The target is a bacterial DUF1931 family protein.

Target sequence: MAVVGASKIEALMRKAAGLDIEKSKVKEITDIVEKKLYDLLLIGERNANYNNREVIWESDIPLTKGFLESMKKFVKLEEEIAIEDVLNFLATMPPLKYPLEAELEKRLPEIVGTLIYILALLIKEIAPGERKPSVEDIQKAGKILDLTM

Starting minibinder sequence: DEEISEAELKKQFKIYLAAANKVLAAVKAAGNDKAKKRALRKIYFEIWQDFLEILRKYDEDSPLAKKMALFFYLMRREVYAQ

Co-folded model of the target and the binder:
């Protein structure tokens, strides 16, 4: 159901930013990540369509230099996200017009993990010194994420 | 907006899957005809969208509904690989 399991969210938030995310707040984080992932893929669909392609390539996804650098930092945390969870999530969303290219699809766990990593850092900046951030802090981080990418 | 039974969902799944398989067979048979393949892939997309609307009339969160949704998601790979 969720794009990432609750225990993985808790582990990533702790490793990335020292955050102790209560189980009751995990859904807030997954909702932000799920929406952002799908929105990025919709941009990819639009770019593929504009370029007369019937397959969405990684180059169609607006992954900035800063995002790619964060991805390297996420990978160093050695927290693997199950591709099955990501695909199950996408299968329940309104279908994209085109399939994802095979290598892009394989990178979806890394993209999801990087979104969580960035969100953790944003929460830390919004509520510095707070080990257990509020729902409001999480929501503010999600809004900043939407504004910056 | 009307809800459907599990029996009705299974019936609709079989109908939509049969239609999707005909499209896949047609894509395989199209050879190098890129325009025909593009048109057939659009038909697949429409079949899939229509089936997902039927899933909304059933419990989308049920394991059965999720398995059916995933089936169409993965089948698209095959339709576009041809």
């Amino acid at each position: 159901m969720a794009v990432v399991g609750a225990s993985k969210i808790e582990a990533l938030m702790r490793k990335a930013a020292g955050l102790d995310i209560e189980k009751s707040k995990v859904k807030e984080i997954t909702d932000i990540v799920e929406k952002k992932l799908y929105d990025l893929l919709l941009i990819g669909e639009r770019n593929a369509n504009y370029n007369n392609r019937e397959v969405i390539w990684e180059s169609d996804i607006p992954l900035t230099k800063g995002f790619l650098e964060s991805m390297k930092k996420f990978v160093k945390l050695e927290e693997e996200i199950a591709i099955e969870d990501v695909l199950n999530f996408l299968a329940t969303m309104p279908p994209l017009k085109y399939p994802l290219e095979a290598e892009l699809e394989k990178r979806l766990p890394e993209i999801v993990g990087t979104l969580i990593y960035i969100l953790a850092l944003l929460i830390k900046e919004i509520a510095p010194g707070e080990r257990k951030p509020s729902v409001e802090d999480i929501q503010k981080a999600g809004k900043i994420l939407d504004l910056t990418m | 907006d009307e809800e459907i039974s599990e029996a009705e969902l299974k019936k609709q799944f079989k109908i939509y899957l049969a239609a999707a398989n005909k499209v896949l067979a047609a894509v395989k048979a199209a050879g190098n005809d890129k325009a025909k393949k593009r048109a057939l892939r659009k038909i697949y997309f429409e079949i899939w969208q229509d089936f997902l609307e039927i899933l909304r009339k059933y419990d989308e969160d049920s394991p059965l509904a999720k398995k059916m949704a995933l089936f169409f998601y993965l089948m698209r790979r095959e339709v576009y690989a041809q």

All structures described here are computed, as is every judgement of whether a substitution strengthens, weakens or preserves binding; none is measured.

## Step 1: p.Arg76Lys

Here p.Arg76Lys is predicted to lower binding relative to the starting design. Arg76, in the binder's third helix, donates a hydrogen bond to the backbone of target Leu96 and rests against Tyr98 and Pro99 in the same target loop. With lysine, the complex cannot be modelled with confidence. Lysine keeps the positive charge but replaces the flat guanidinium group with a compact amine, so shape and hydrogen-bond geometry may matter more here than charge. Arg76 is retained.

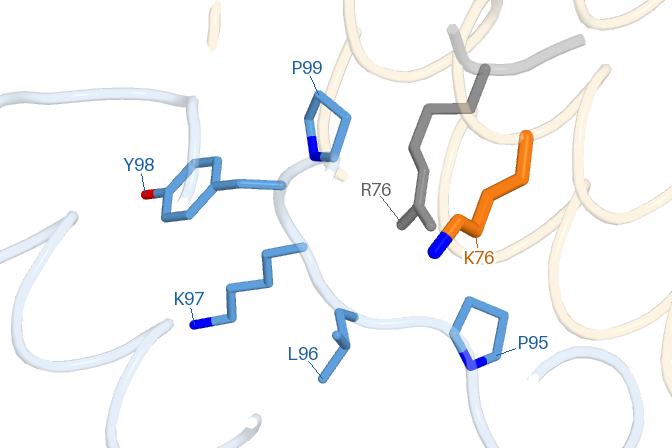
Close-up of p.Arg76Lys near target residues Pro95 to Pro99, with the old side chain in gray, the new one in orange and the target's residues in blue. Dashes in these pictures mark polar contacts in a single prediction; the text goes by what most predictions agree on, which may be fewer bonds.

## Step 2: p.Arg76Val

Carrying p.Arg76Val, the binder is expected to be weaker than the starting design. Again no reliable bound arrangement emerges. Valine is short and has no polar group with which to replace the bond from Arg76 to the backbone of target Leu96. Together with the lysine result, this suggests that the target loop wants a well-placed hydrogen-bond donor. The substitution is set aside.

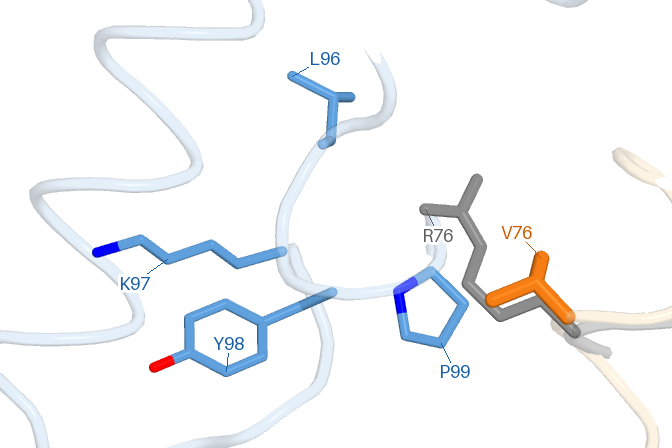
Close-up of p.Arg76Val with target Leu96, Lys97, Tyr98 and Pro99.

## Step 3: p.Tyr73Phe

Next to the starting design, the p.Tyr73Phe variant is predicted to bind the target less well. Tyr73, also in the third helix, lays its ring against target Leu87, Leu90 and Ala91 and forms a hydrogen bond with Glu105. Phenylalanine keeps the ring and lacks only the hydroxyl, yet its placement on the target is uncertain. The bond to Glu105 therefore seems to help fix the ring on this hydrophobic patch. Tyr73 stays.

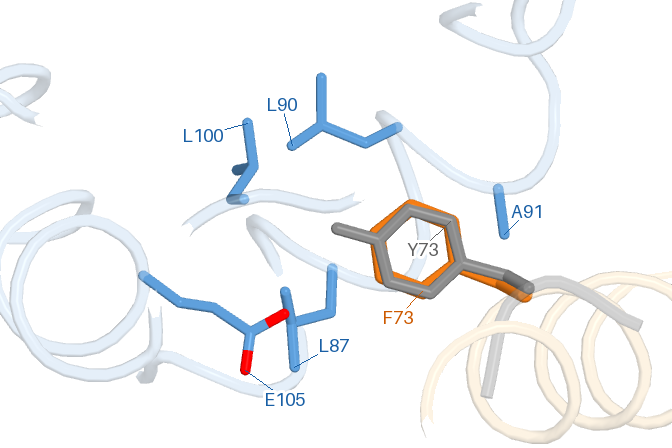
Close-up of p.Tyr73Phe with target Leu87, Leu90, Ala91, Leu100 and Glu105.

## Step 4: p.Lys66Val

In comparison to the starting design, the binder carrying p.Lys66Val shows a large gain in predicted affinity. Lys66, in the third helix, lies against target Met1. Valine keeps that contact and also meets Asn88 on a target helix. A compact, nonpolar side chain plausibly fits this spot better than a long, flexible one whose charge has no evident partner. The variant becomes the best design so far.

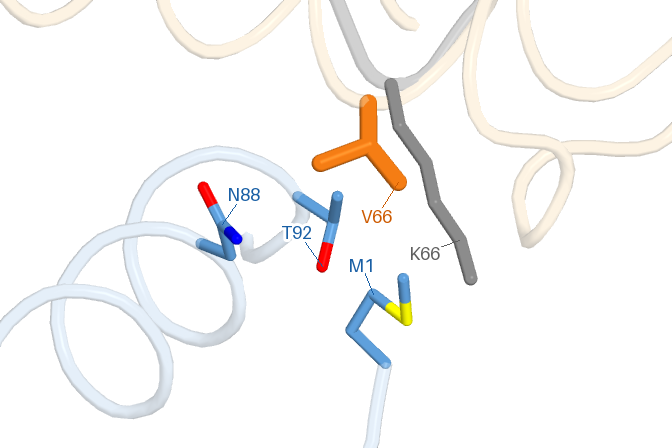
Close-up of p.Lys66Val with target Met1, Asn88 and Thr92.

## Step 5: p.Glu60Asp

The substitution p.Glu60Asp leaves predicted binding essentially unchanged from that of the best design so far. Position 60 lies in a binder loop and only grazes target Thr92, whether it holds glutamate or aspartate. Shortening the side chain by a methylene group preserves its charge and disturbs no substantial contact, which probably explains the indifference. Glu60 is kept.

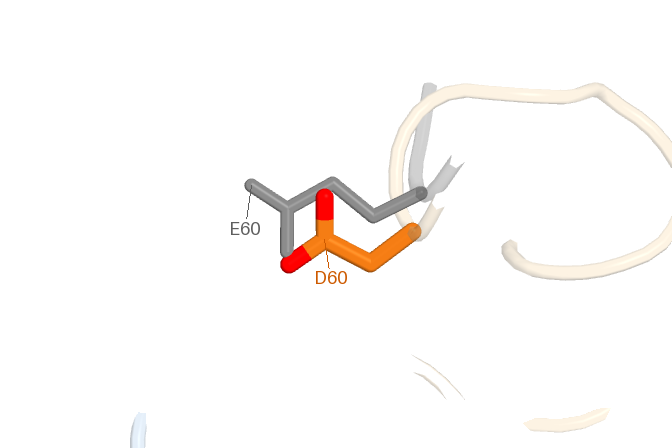
Close-up of p.Glu60Asp, with no target residue near enough to be drawn.

## Step 6: p.Tyr73Arg

For the p.Tyr73Arg variant, the computed strength of binding shrinks sharply. In the best design so far, binder Tyr73 covers target Leu87 and Ala91 while bonding to Glu105; with arginine, there is no trustworthy model of the complex. Arginine could in principle pair with the glutamate, but it would put a flexible, charged chain on a nonpolar surface. Read alongside p.Tyr73Phe, the result suggests that the site needs both the ring and the hydroxyl, and tyrosine remains.

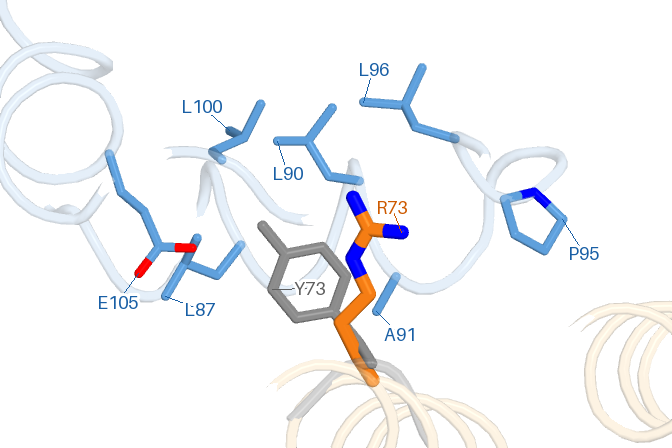
Close-up of p.Tyr73Arg, laid onto the earlier design's pose, with target residues including Leu87, Leu90, Ala91 and Glu105.

## Step 7: p.Arg56His

Here p.Arg56His keeps predicted binding about steady. Arg56, in the binder's second helix, just brushes target Pro94, and histidine makes a similarly faint contact with Thr92 instead. Neither side chain engages the target closely, so the length and positive charge of arginine appear to contribute little. The substitution is not carried forward.

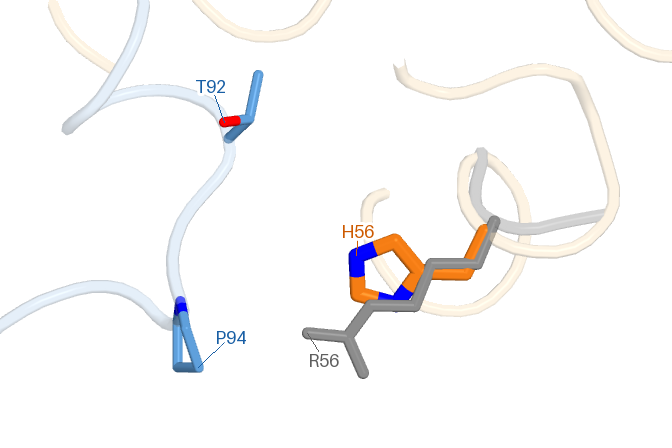
Close-up of p.Arg56His with target Thr92 and Pro94.

## Step 8: p.Arg56Thr

Carrying p.Arg56Thr, the binder is expected to bind much as the best design so far does. The short threonine gives up the glancing contact with target Pro94 and finds no lasting replacement. Since this has no apparent cost, position 56 most likely lies at the rim of the interface, where quite different side chains are tolerated. Arg56 remains.

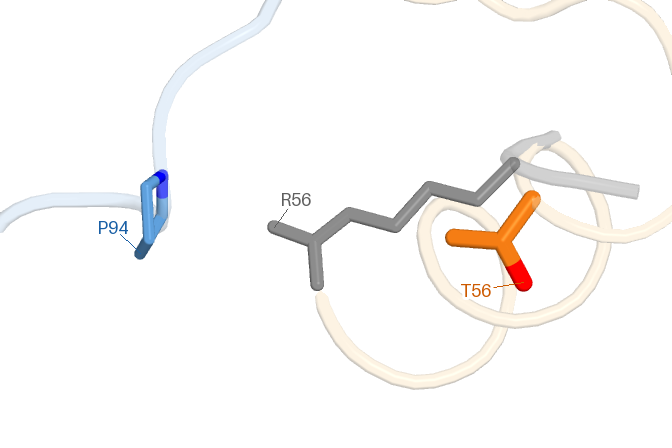
Close-up of p.Arg56Thr with target Pro94.

## Step 9: p.Trp48Tyr

Next to the best design so far, the p.Trp48Tyr variant is predicted to bind the target better. Trp48, in the second helix, sits against target Pro95, whose ring is a good partner for an aromatic side chain. Tyrosine preserves that packing and adds a hydrogen bond to the backbone of target Ala91. The gain plausibly comes from the hydroxyl at the tip of the ring, which reaches a polar group that tryptophan does not engage. Tyr48 joins Val66 in the best design so far.

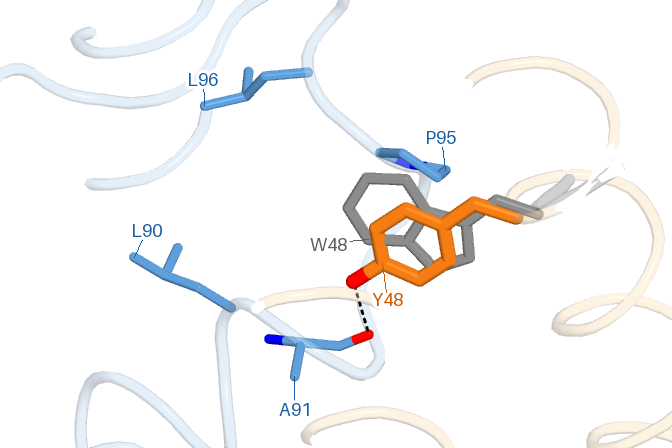
Close-up of p.Trp48Tyr with target Leu90, Ala91, Pro95 and Leu96.

## Step 10: p.Glu3Lys

In comparison to the best design so far, the binder carrying p.Glu3Lys shows no appreciable change in predicted affinity. The residue lies in the loop at the binder's amino terminus and has no persistent contact with the target in either form. Even a reversal of charge seems to go unnoticed away from the interface. Glu3 is retained.

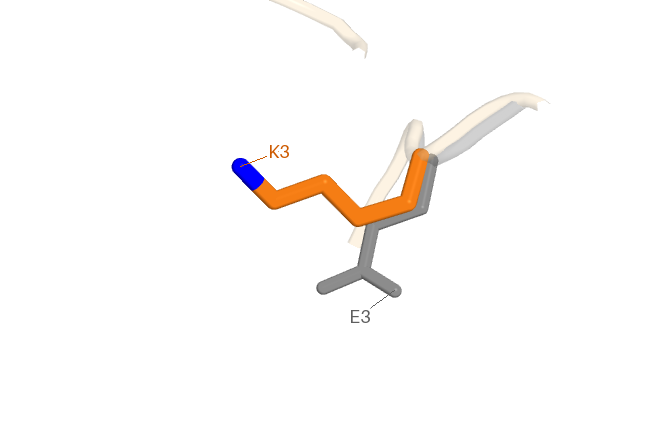
Close-up of p.Glu3Lys, with no target residue within drawing range.

## Step 11: p.Arg77Gln

The substitution p.Arg77Gln leaves modelled binding to the target about where it was. Arg77, in the third helix, forms a salt bridge with target Glu105, the residue that also accepts the hydrogen bond from binder Tyr73. Glutamine reaches the same carboxylate with a neutral hydrogen bond. A polar link thus appears sufficient, perhaps because surrounding water weakens the advantage of a charge pair. With no clear gain, Arg77 stays.

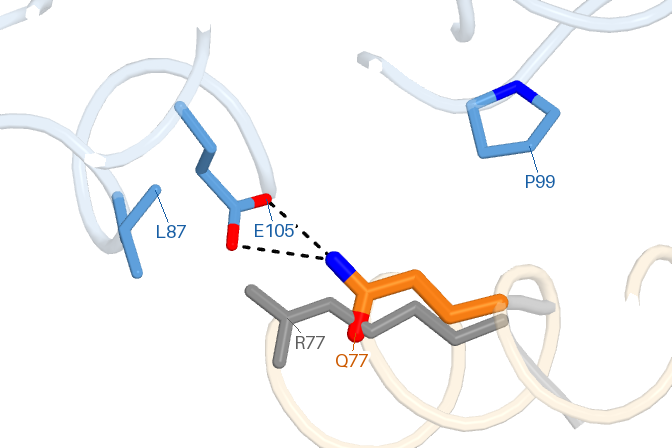
Close-up of p.Arg77Gln with target Leu87, Pro99 and Glu105.

## Step 12: p.Leu70Ile

For the p.Leu70Ile variant, the predicted strength of binding falls steeply. Leu70, in the third helix, nestles against target Leu87 and Ala91, and isoleucine touches the same residues. Elsewhere, the salt bridge between binder Arg38 and target Glu54 disappears. These contacts do not readily explain so large a loss. Isoleucine branches closer to the backbone than leucine, and one possibility is that it alters how the helix seats on the target. Leu70 is kept.

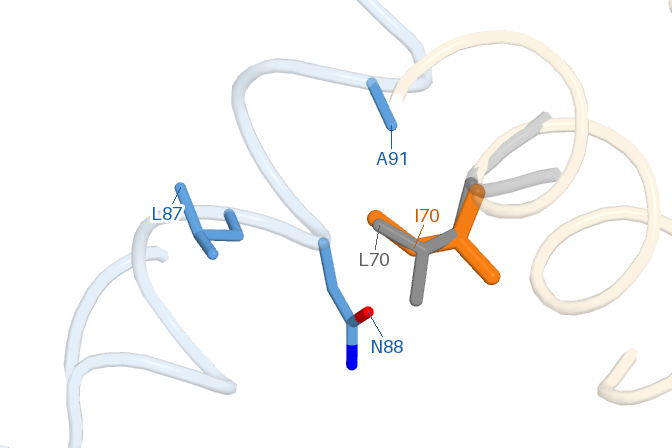
Close-up of p.Leu70Ile with target Leu87, Asn88 and Ala91.

## Step 13: p.Arg76Gln

Here p.Arg76Gln raises predicted binding above that of the best design so far. Binder Arg76 bonds to the backbone of target Leu96 and leans on Pro99. Glutamine keeps both interactions and adds a hydrogen bond to the backbone of Lys97, although the bond from binder Tyr48 to target Ala91 is lost.

The amide of glutamine can both donate and accept hydrogen bonds, which suits an exposed stretch of backbone. Given the losses with lysine and valine in the starting design, the position seems to favor a planar polar group with enough reach, and to have no need of a charge. Gln76 is carried forward with Tyr48 and Val66.

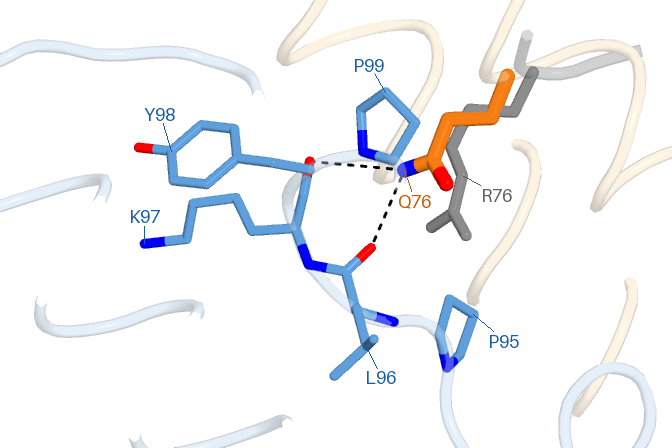
Close-up of p.Arg76Gln with target residues Pro95 to Pro99.

## Step 14: p.Asp1Ser

Carrying p.Asp1Ser, the binder is predicted to be about as strong as the best design so far. Neither aspartate nor serine at the binder's first position stays in touch with the target. As at position 3, removing an acidic group from the terminal loop presumably leaves the interface undisturbed. Asp1 is retained.

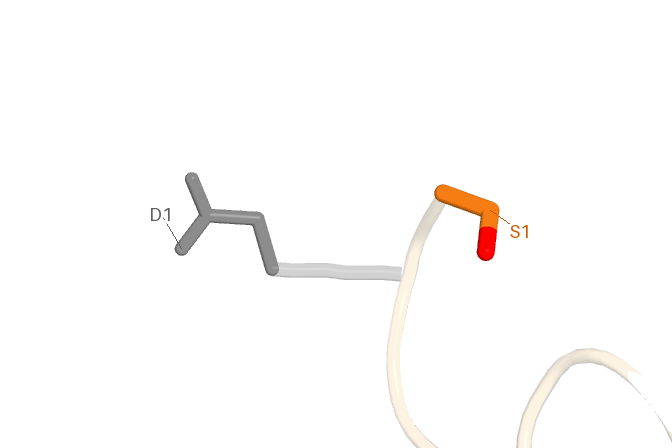
Close-up of p.Asp1Ser, with the old binder laid onto the new pose and no target residue near enough to be drawn.

## Step 15: p.Phe45Val

Next to the best design so far, the p.Phe45Val variant binds the target better in the prediction. Phe45, in the second helix, presses against target Pro95, Leu96 and Lys97, which the smaller valine only skims. Meanwhile, binder Tyr48 regains its hydrogen bond to the backbone of target Ala91, and binder Leu52 comes to rest on target Thr92. Binder Arg38 and Gln76 lose their packing against target Glu54 and Pro99, respectively.

Because the residue itself now touches less, the benefit is probably indirect: removing the bulky ring may let the second helix settle closer to Ala91 and Thr92. Val45 enters the best design so far.

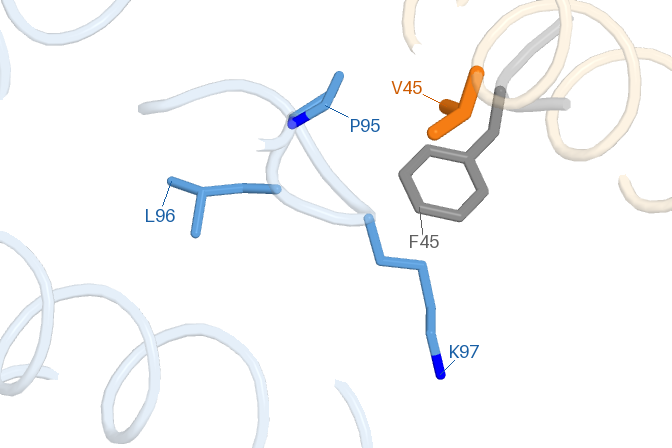
Close-up of p.Phe45Val with target Pro95, Leu96 and Lys97.

## Step 16: p.Arg77Gln

In comparison to the best design so far, which now includes Gln76 and Val45, the binder carrying p.Arg77Gln shows little change in predicted affinity. As in step 11, a salt bridge to target Glu105 becomes a hydrogen bond. The same result in an altered setting supports the inference that either kind of polar link serves. Arg77 is kept.

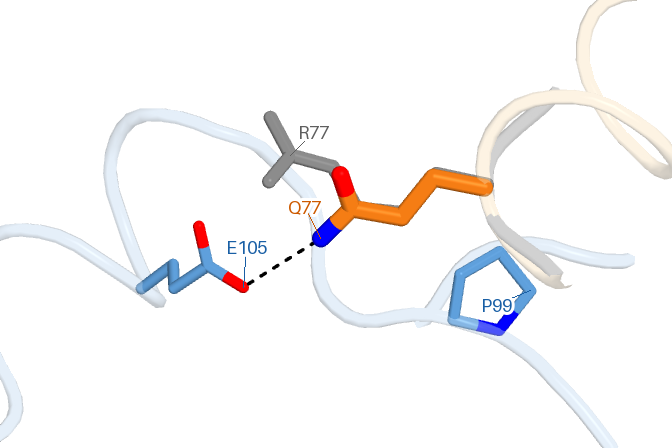
Close-up of p.Arg77Gln with target Pro99 and Glu105.

## The resulting design and the target's preferences

The best design overall is that of step 15, p.Phe45Val + p.Trp48Tyr + p.Lys66Val + p.Arg76Gln. It is predicted to bind far better than the starting design, and its interface is modelled with confidence.

Final sequence: DEEISEAELKKQFKIYLAAANKVLAAVKAAGNDKAKKRALRKIYVEIYQDFLEILRKYDEDSPLAVKMALFFYLMQREVYAQ

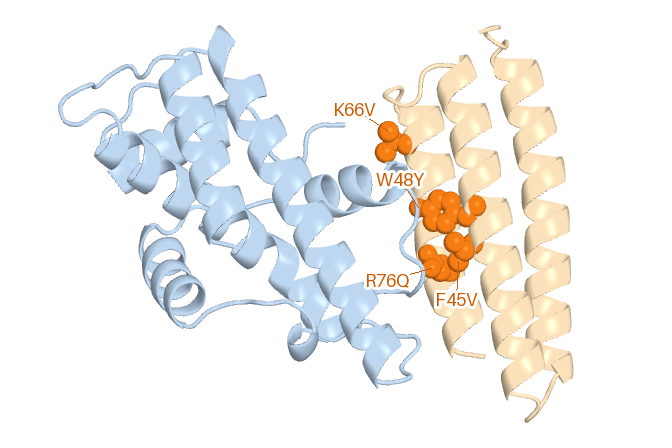
The whole final complex, with the target in pale blue, the binder in pale orange and the side chains that differ from the start as orange spheres.

The predictions favor a binder that covers the target's helical patch at Leu87, Asn88, Ala91 and Thr92 with closely fitting, largely nonpolar side chains. In the third helix, this means a compact valine at 66, leucine at 70 and tyrosine at 73, whose hydroxyl also reaches target Glu105. Position 77 can meet that glutamate with either arginine or glutamine.

Along the target loop from Pro95 to Pro99, the predictions favor ring packing combined with hydrogen bonds to the backbone. Binder Tyr48 rests on Pro95 and bonds to nearby Ala91, Gln76 bonds to Leu96, and position 45 does better with valine than with phenylalanine. Several untested binder residues complete the modelled interface: Tyr80 lies on Glu54, Tyr98 and Pro99 and bonds to the Lys97 backbone, Arg41 pairs with Glu54, Gln49 and Leu52 flank Pro95, Ala69 faces Ala91 and Thr92, and Asp61 bonds to the Met1 backbone.

The substitutions tried at binder positions 1, 3, 56 and 60 make little computed difference. What the predictions disfavor is lysine at 66, lysine or valine at 76, isoleucine at 70, and the loss of either the ring or the hydroxyl of Tyr73.